Biochemist: The target is bacteriophage lambda head decoration protein D, from Methylobacterium: MGIPRSDEFTSNPYDYRWGSDNSVETRTVTLAAGQVLKKGSVLGRIDATGEYVLCAKTKADASAVNDGSQRARLVLASSVDTTGGSKKGVTYTKGTFPKTWVSVGTGHTLLTVEEDLRDLGIYLSEVAIPAVG

The starting minibinder is: QEVLVSKNAVLSVKRKVYEKIKNSGGSHREKPLIILDTALDPPGDVPKEKFLEKIEDVIDLFAANGYKEYAYYAYRILEKLKNQ

The two are predicted to dock like this:
């Protein structure tokens, strides 16, 4: 016989996240200086430094980004401001995320990053994954 | 216009979660501590809404890594803060 308010936590308002089969993985990375990045930013890696930036296809002068960071790799899990210098940021390396949550840099669209992200196990959904509460 | 949360109040919440992680023991403590330190790193006083969003991000990150006990503990703190 179980107690009616048992320890199984089936009524936890965050059960969607905690008991979900949404297979997410996280990683802490170094974010390059000079950025204001919001939660859900798609990130690419500058191959030469290993630092991450907003994933953009073109620079401000419309020339192509070709330092490696044009390739979508990660989704930022919480906002970070690096205008004062490089900082660590927590990212999702796998999972399913709402399209309305995600943002990309210049020259990219959700469509242009979606295939690369899917190949890494990051999926973009039309349906929001609600946070309880 | 905005309700601000002092840096000291943010650090107080951070310490509560830190102590929960430290008191749990085991070898998995390093990753949740890094998550906590990275996500809750205020430069100074912050708007309450932004602070609550950061706590939600921590809850999500703990849950994503299977740290259910820490996620639930942070959720209880979040709910108390929403009622202030």
């Amino acid at each position: 016989m179980g107690i009616p308010r048992s320890d199984e936590f089936t009524s936890n308002p965050y059960d969607y996240r905690w008991g979900s089969d949404n297979s997410v993985e996280t990683r802490t990375v170094t974010l390059a200086a000079g950025q204001v990045l919001k939660k859900g930013s798609v990130l690419g890696r500058i191959d030469a430094t290993g630092e991450y930036v907003l994933c953009a296809k073109t620079k401000a002068d419309a020339s192509a980004v070709n330092d490696g960071s044009q390739r979508a790799r990660l989704v930022l899990a919480s906002s970070v401001d690096t205008t004062g210098g490089s900082k660590k940021g927590v990212t999702y390396t796998k999972g399913t995320f709402p399209k309305t949550w995600v943002s990309v840099g210049t020259g990219h669209t959700l469509l242009t990053v979606e295939e690369d992200l899917r190949d890494l196990g990051i999926y973009l959904s039309e349906v929001a994954i609600p946070a309880v509460g | 216009q905005e309700v601000l949360v002092s840096k000291n109040a943010v650090l107080s919440v951070k310490r509560k979660v830190y102590e929960k992680i430290k008191n749990s023991g085991g070898s998995h403590r390093e990753k949740p501590l890094i998550i906590l330190d990275t996500a809750l790193d205020p430069p100074g006083d912050v708007p309450k809404e932004k602070f609550l969003e950061k706590i939600e991000d921590v809850i999500d990150l703990f849950a994503a890594n299977g740290y259910k006990e820490y996620a639930y503990y942070a959720y209880r703190i979040l709910e108390k803060l929403k009622n202030q």

Structural biologist: Every structure and outcome here is a computed prediction, untested by experiment.

Biochemist: The first step is Ala64Met, in binder helix 3, where alanine touches target Val24. Keep, cut, or indifferent?

Structural biologist: Cut; predicted binding worsens. No reliable pose emerges, so I can only infer that methionine is awkwardly long in this setting.

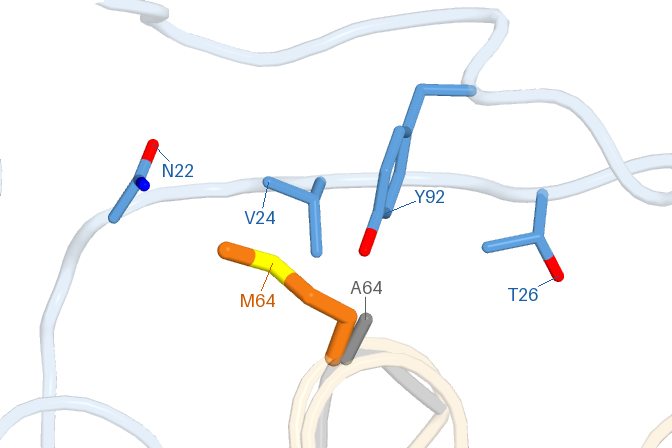
Ala64Met overlaid on the earlier pose near Val24 and Tyr92, with the old side chain gray, the new orange and target residues blue. Here and below, any dashes link polar atoms that lie close in one sampled model; the description keeps to bonds found in a majority of the models.

Biochemist: Next come Thr38Tyr, Asn65Thr and Ala71Tyr. Thr38, in helix 2, rests on target Lys88, Gly89 and Val90; Asn65 hydrogen-bonds to target Thr26; Ala71 has no steady partner. Stronger or weaker?

Structural biologist: Much weaker, as modelled, and the placement is uncertain. Tyrosine might crowd that target strand, but the substitutions can't be judged separately.

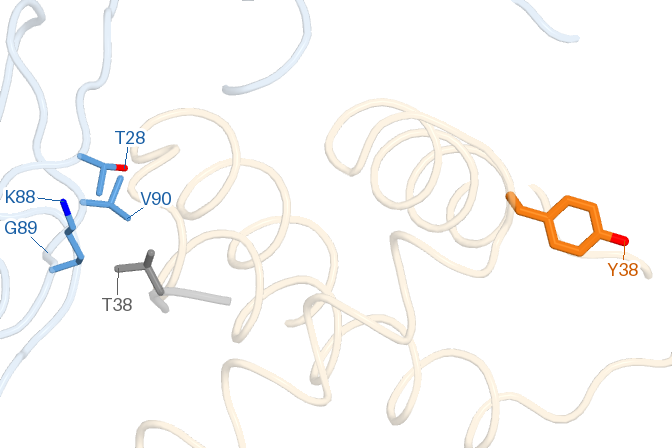
Thr38Tyr overlaid near target Lys88, Gly89 and Val90.

Biochemist: Is Asn65His alone, replacing that partner of target Thr26, a downgrade?

Structural biologist: Yes, a large predicted downgrade, with no convincing pose. Perhaps the rigid, polar ring fits poorly against Thr26.

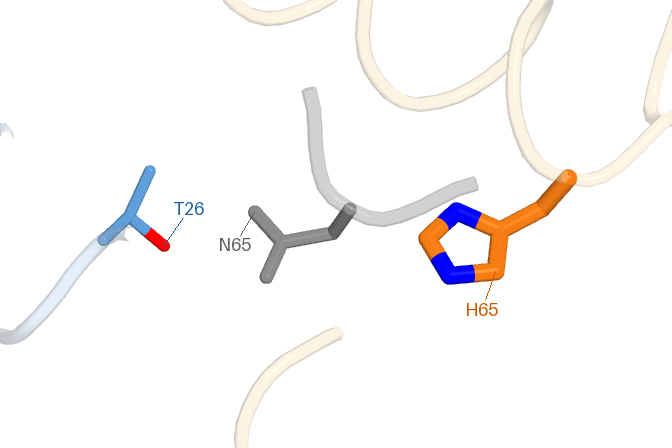
Asn65His overlaid near target Thr26.

Biochemist: Tyr72, in helix 4, lies against target Phe9 and Asn12. Is the binder worse after Tyr72Ser?

Structural biologist: No, it's predicted to bind far better, and becomes the working design. Serine hydrogen-bonds to Asn12 and the pose shifts: binder Glu56 and Asp60 meet target Tyr14, and binder Lys31 adds a hydrogen bond to target Thr26. Removing the ring probably lets the binder settle more snugly.

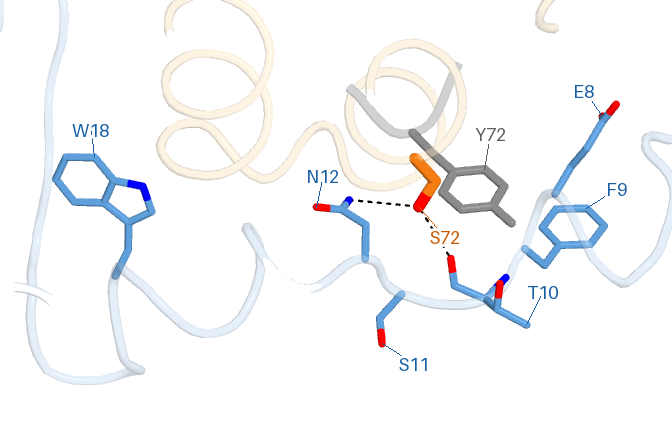
Tyr72Ser beside target Phe9 and Asn12.

Biochemist: Nearby Tyr75 covers target Asn12, Pro13 and Tyr14. What's your call on Tyr75Val?

Structural biologist: Cut; computed binding falls sharply, leaving no dependable pose. Valine likely can't cover the proline and tyrosine rings as an aromatic side chain does.

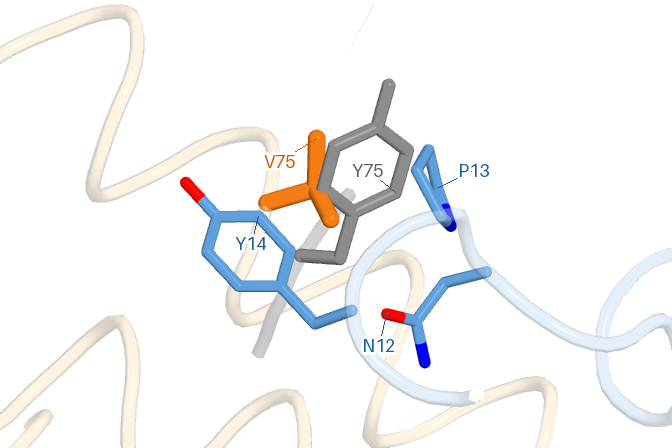
Tyr75Val overlaid near target Asn12, Pro13 and Tyr14.

Biochemist: Asp60, in helix 3, touches target Tyr14 and Trp18 and forms salt bridges with target Arg17 and Lys39. Does Asp60Glu make a stronger binder or a weaker one?

Structural biologist: A weaker one, by prediction. Glutamate still touches Tyr14 and hydrogen-bonds to target Trp101, but both salt bridges disappear. The pose shifts, and despite some new packing, binder Lys31 loses its hydrogen bonds to target Thr26. With these neighbours, the extra length seems to displace the binder.

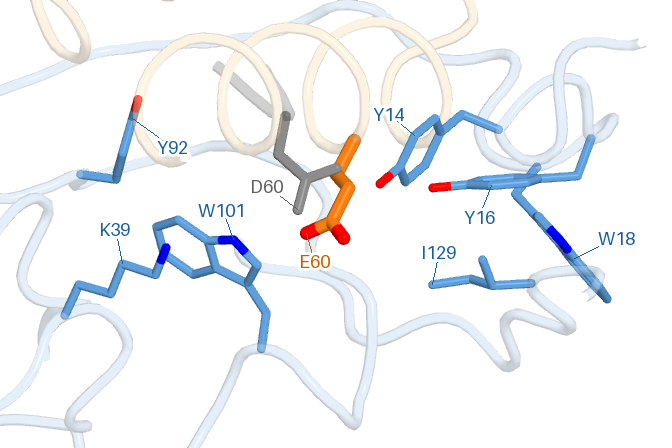
Asp60Glu among target Tyr14, Trp18, Lys39 and Trp101.

Biochemist: Now Asp60Phe, Leu61Phe and Ala71His. Asp60 holds those salt bridges, Leu61 nestles against target Thr26, Ala77, Val90 and Tyr92, and Ala71 grazes target Asn12 and Asp15. A downgrade?

Structural biologist: Yes, a steep one in the model, without a settled pose. Lost charge or added bulk could each be responsible.

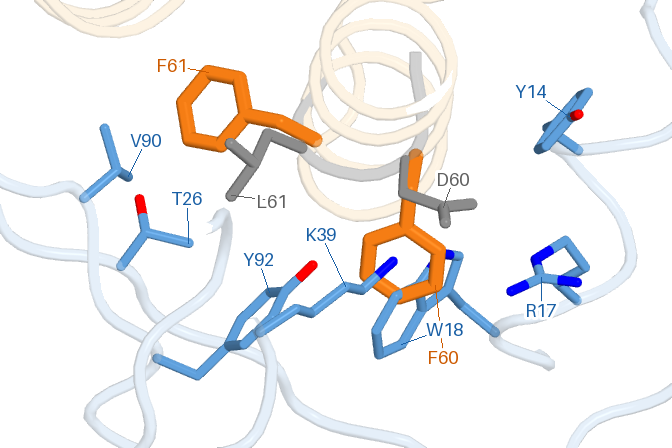
Asp60Phe and Leu61Phe overlaid near target Arg17, Lys39, Val90 and Tyr92.

Biochemist: Ala64 now touches target Trp18 as well as Val24. Is binding worse after Ala64Leu?

Structural biologist: Yes, it's expected to be far worse, and the placement is doubtful. As with methionine, the present interface may not accommodate the larger side chain.

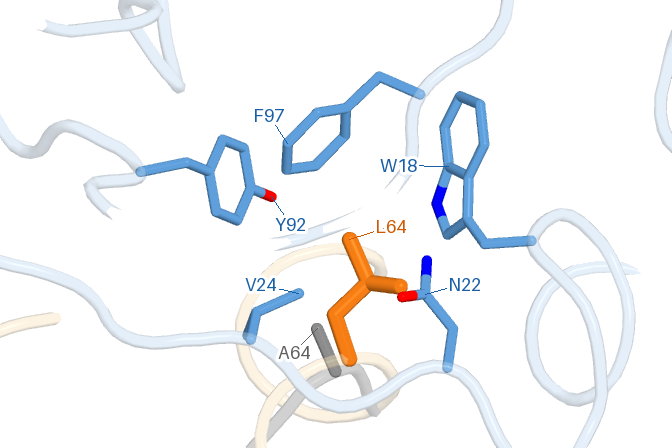
Ala64Leu beside target Trp18, Val24 and Tyr92.

Biochemist: Take Asp60Glu, Leu61Ile and Asn65Leu together. The old residues supply the salt bridges, the packing around target Val90 and the hydrogen bond to target Thr26, respectively. Keep, cut, or indifferent?

Structural biologist: Keep; predicted binding improves, so all three enter the working design. Glu60 retains both salt bridges, lies against target Tyr14, Arg17, Trp18 and Trp101, and hydrogen-bonds to Trp18 through its backbone. Ile61 touches target Ala77 and Val90, and Leu65 covers target Val24 and Thr26. Since Asp60Glu alone did worse, its new neighbours may help it fit, though no single substitution earns the credit.

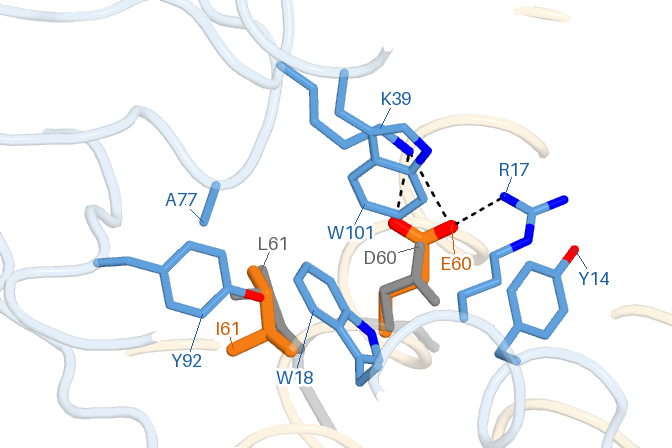
Asp60Glu and Leu61Ile among target Arg17, Trp18, Lys39, Ala77 and Trp101.

Biochemist: Lys31, in helix 2, hydrogen-bonds to target Thr26. Is the Lys31Asn variant stronger or weaker?

Structural biologist: Far weaker in the prediction, with no trustworthy pose. Asparagine can donate a hydrogen bond, but probably lacks lysine's reach and flexibility.

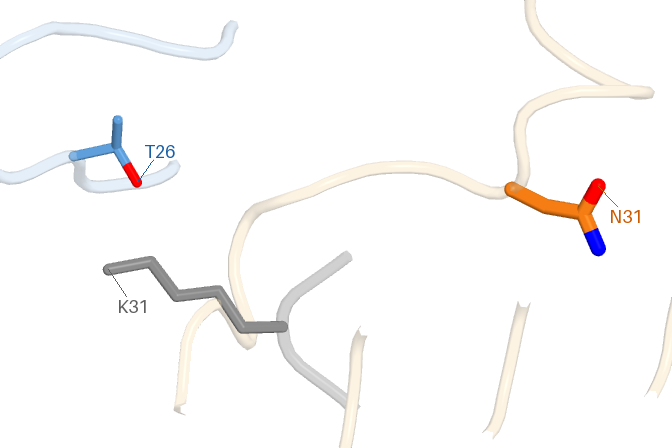
Lys31Asn overlaid near target Thr26.

Biochemist: Consider Lys31Arg, Glu56Pro and Glu60Met. Lys31 bonds to target Thr26, Glu56 touches and hydrogen-bonds to target Tyr14, and Glu60 carries the salt bridges. Is that a downgrade?

Structural biologist: Yes, a large computed one, and the pose is unresolved. Proline could distort helix 3 and methionine can't form salt bridges, so this says little about arginine.

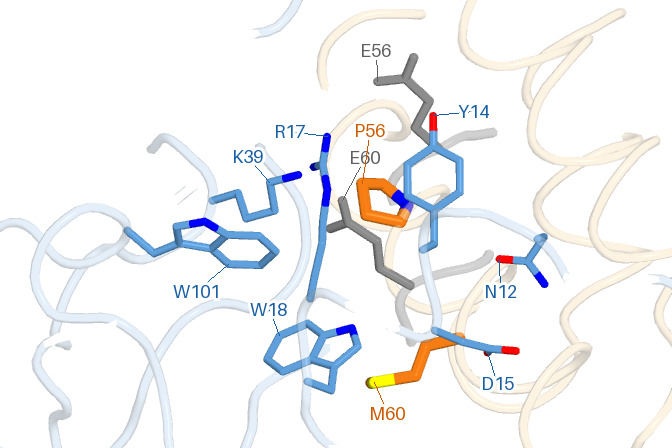
Glu60Met and Glu56Pro overlaid near target Tyr14, Arg17 and Lys39.

Biochemist: Then Ile59Tyr, Ala63His and Ala64Asp, all in helix 3. Ile59 meets target Tyr14, Ala63 brushes target Asp15, and Ala64 touches target Trp18 and Val24. Is the binder worse?

Structural biologist: Yes, predicted binding is much worse, with no clear placement. Burying a charge against Trp18 and Val24 is one plausible cause; crowding by the new rings is another.

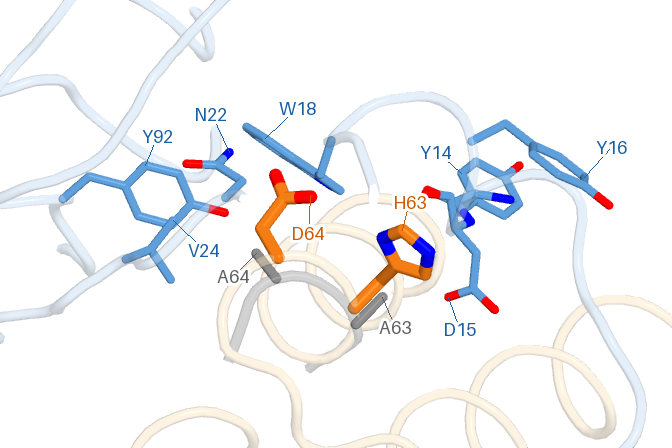
Ala64Asp and Ala63His overlaid near target Asp15, Trp18 and Val24.

Biochemist: What's your call on Lys31His, Lys54Val and Ala71Leu? The lysines hydrogen-bond to target Thr26 and the backbone of target Ser79, respectively, while Ala71 skims target Asn12.

Structural biologist: Cut; modelled binding drops steeply and no firm pose remains. Losing both long hydrogen-bond donors may explain it, though leucine could contribute.

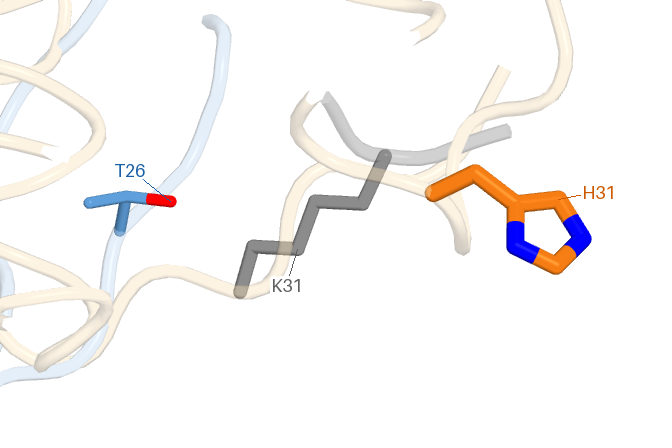
Lys31His overlaid near target Thr26.

Biochemist: Binder Ala39, in helix 2, has no steady target contact. Stronger or weaker with Ala39Val?

Structural biologist: Stronger, as predicted, and it joins the working design. Valine reaches target Ser78 and Val90, apparently filling space that alanine left open. Binder Lys31 and Lys54 gain hydrogen bonds to target Thr26 and Ser79, and binder Ala63 meets target Tyr14.

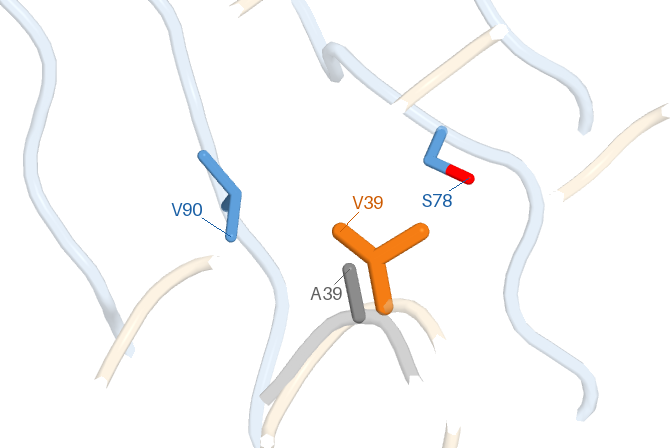
Ala39Val beside target Ser78 and Val90.

Biochemist: Ala64 still sits against target Trp18 and Val24. Is Ala64Leu a downgrade in this working design?

Structural biologist: No, essentially a lateral move in predicted binding, so alanine stays. Leucine additionally reaches target Tyr92, while binder Glu60 and Ala63 lose touch with target Tyr14, perhaps cancelling the gain. Given leucine's earlier result, tolerance for bulk here seems to depend on the surrounding residues.

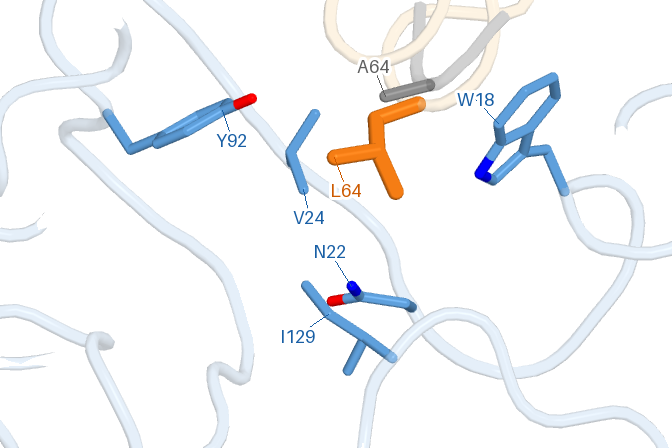
Ala64Leu beside target Trp18, Val24 and Tyr92.

Biochemist: Now Asp57Thr, Gly66Glu and Lys68His. Asp57 forms a salt bridge with target Lys39 and hydrogen-bonds to target Ser78. Gly66, in a loop, has no steady partner, and Lys68 grazes target Asp15. Is binding worse?

Structural biologist: Yes, it's predicted to be worse, so none is kept. Thr57 touches Ser78 but offers Lys39 only a hydrogen bond, and binder Lys31 and Lys54 each lose a hydrogen bond. Glu66 and His68 remain peripheral. I suspect the missing salt bridge, but it isn't isolated.

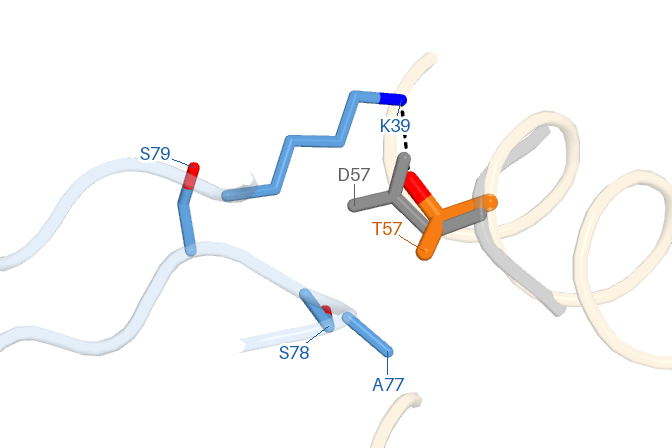
Asp57Thr beside target Lys39 and Ser78.

Biochemist: Which design is best overall?

Structural biologist: The one carrying Ala39Val, Asp60Glu, Leu61Ile, Asn65Leu and Tyr72Ser. Its interface is confidently modelled, and it's predicted to bind far better than the start: QEVLVSKNAVLSVKRKVYEKIKNSGGSHREKPLIILDTVLDPPGDVPKEKFLEKIEDVIEIFAALGYKEYASYAYRILEKLKNQ

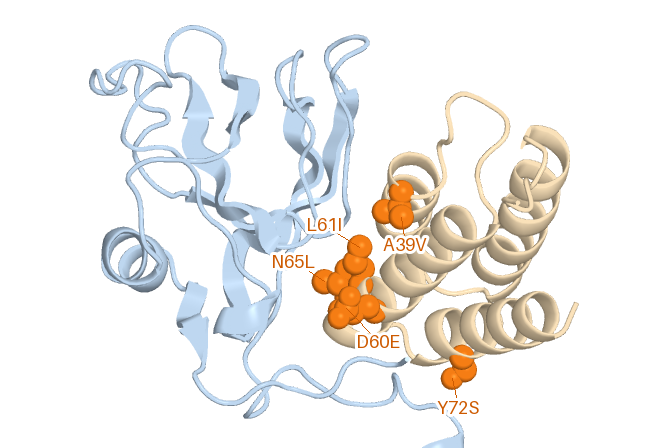
The final complex, with the target pale blue, the binder pale orange and side chains that differ from the start as orange spheres.

Biochemist: So what does this target want from a binder?

Structural biologist: The predictions favor modestly sized hydrophobic packing along its strands: binder Ile35, Thr38, Val39 and Ile61 around target Val90, and Leu65 over target Val24 and Thr26. They favor acids at binder 57 and 60 facing target Lys39, with glutamate at 60 helping only in the company of Ile61 and Leu65. Binder Lys31 and Lys54 provide long hydrogen-bond donors to target Thr26, Ser78 and Ser79.

On the target loop, they favor small, polar Ser72 facing Asn12, aromatic Tyr75 over Pro13 and Tyr14, and Ile59 and Ala63 against Tyr14. Alanine is the safest choice at binder 64, where extra bulk is neutral at best. They argue against rings at binder 65 and 72, shortening Lys31 or Tyr75 and, less certainly because those substitutions came in groups, removing the acids or putting charge at 64.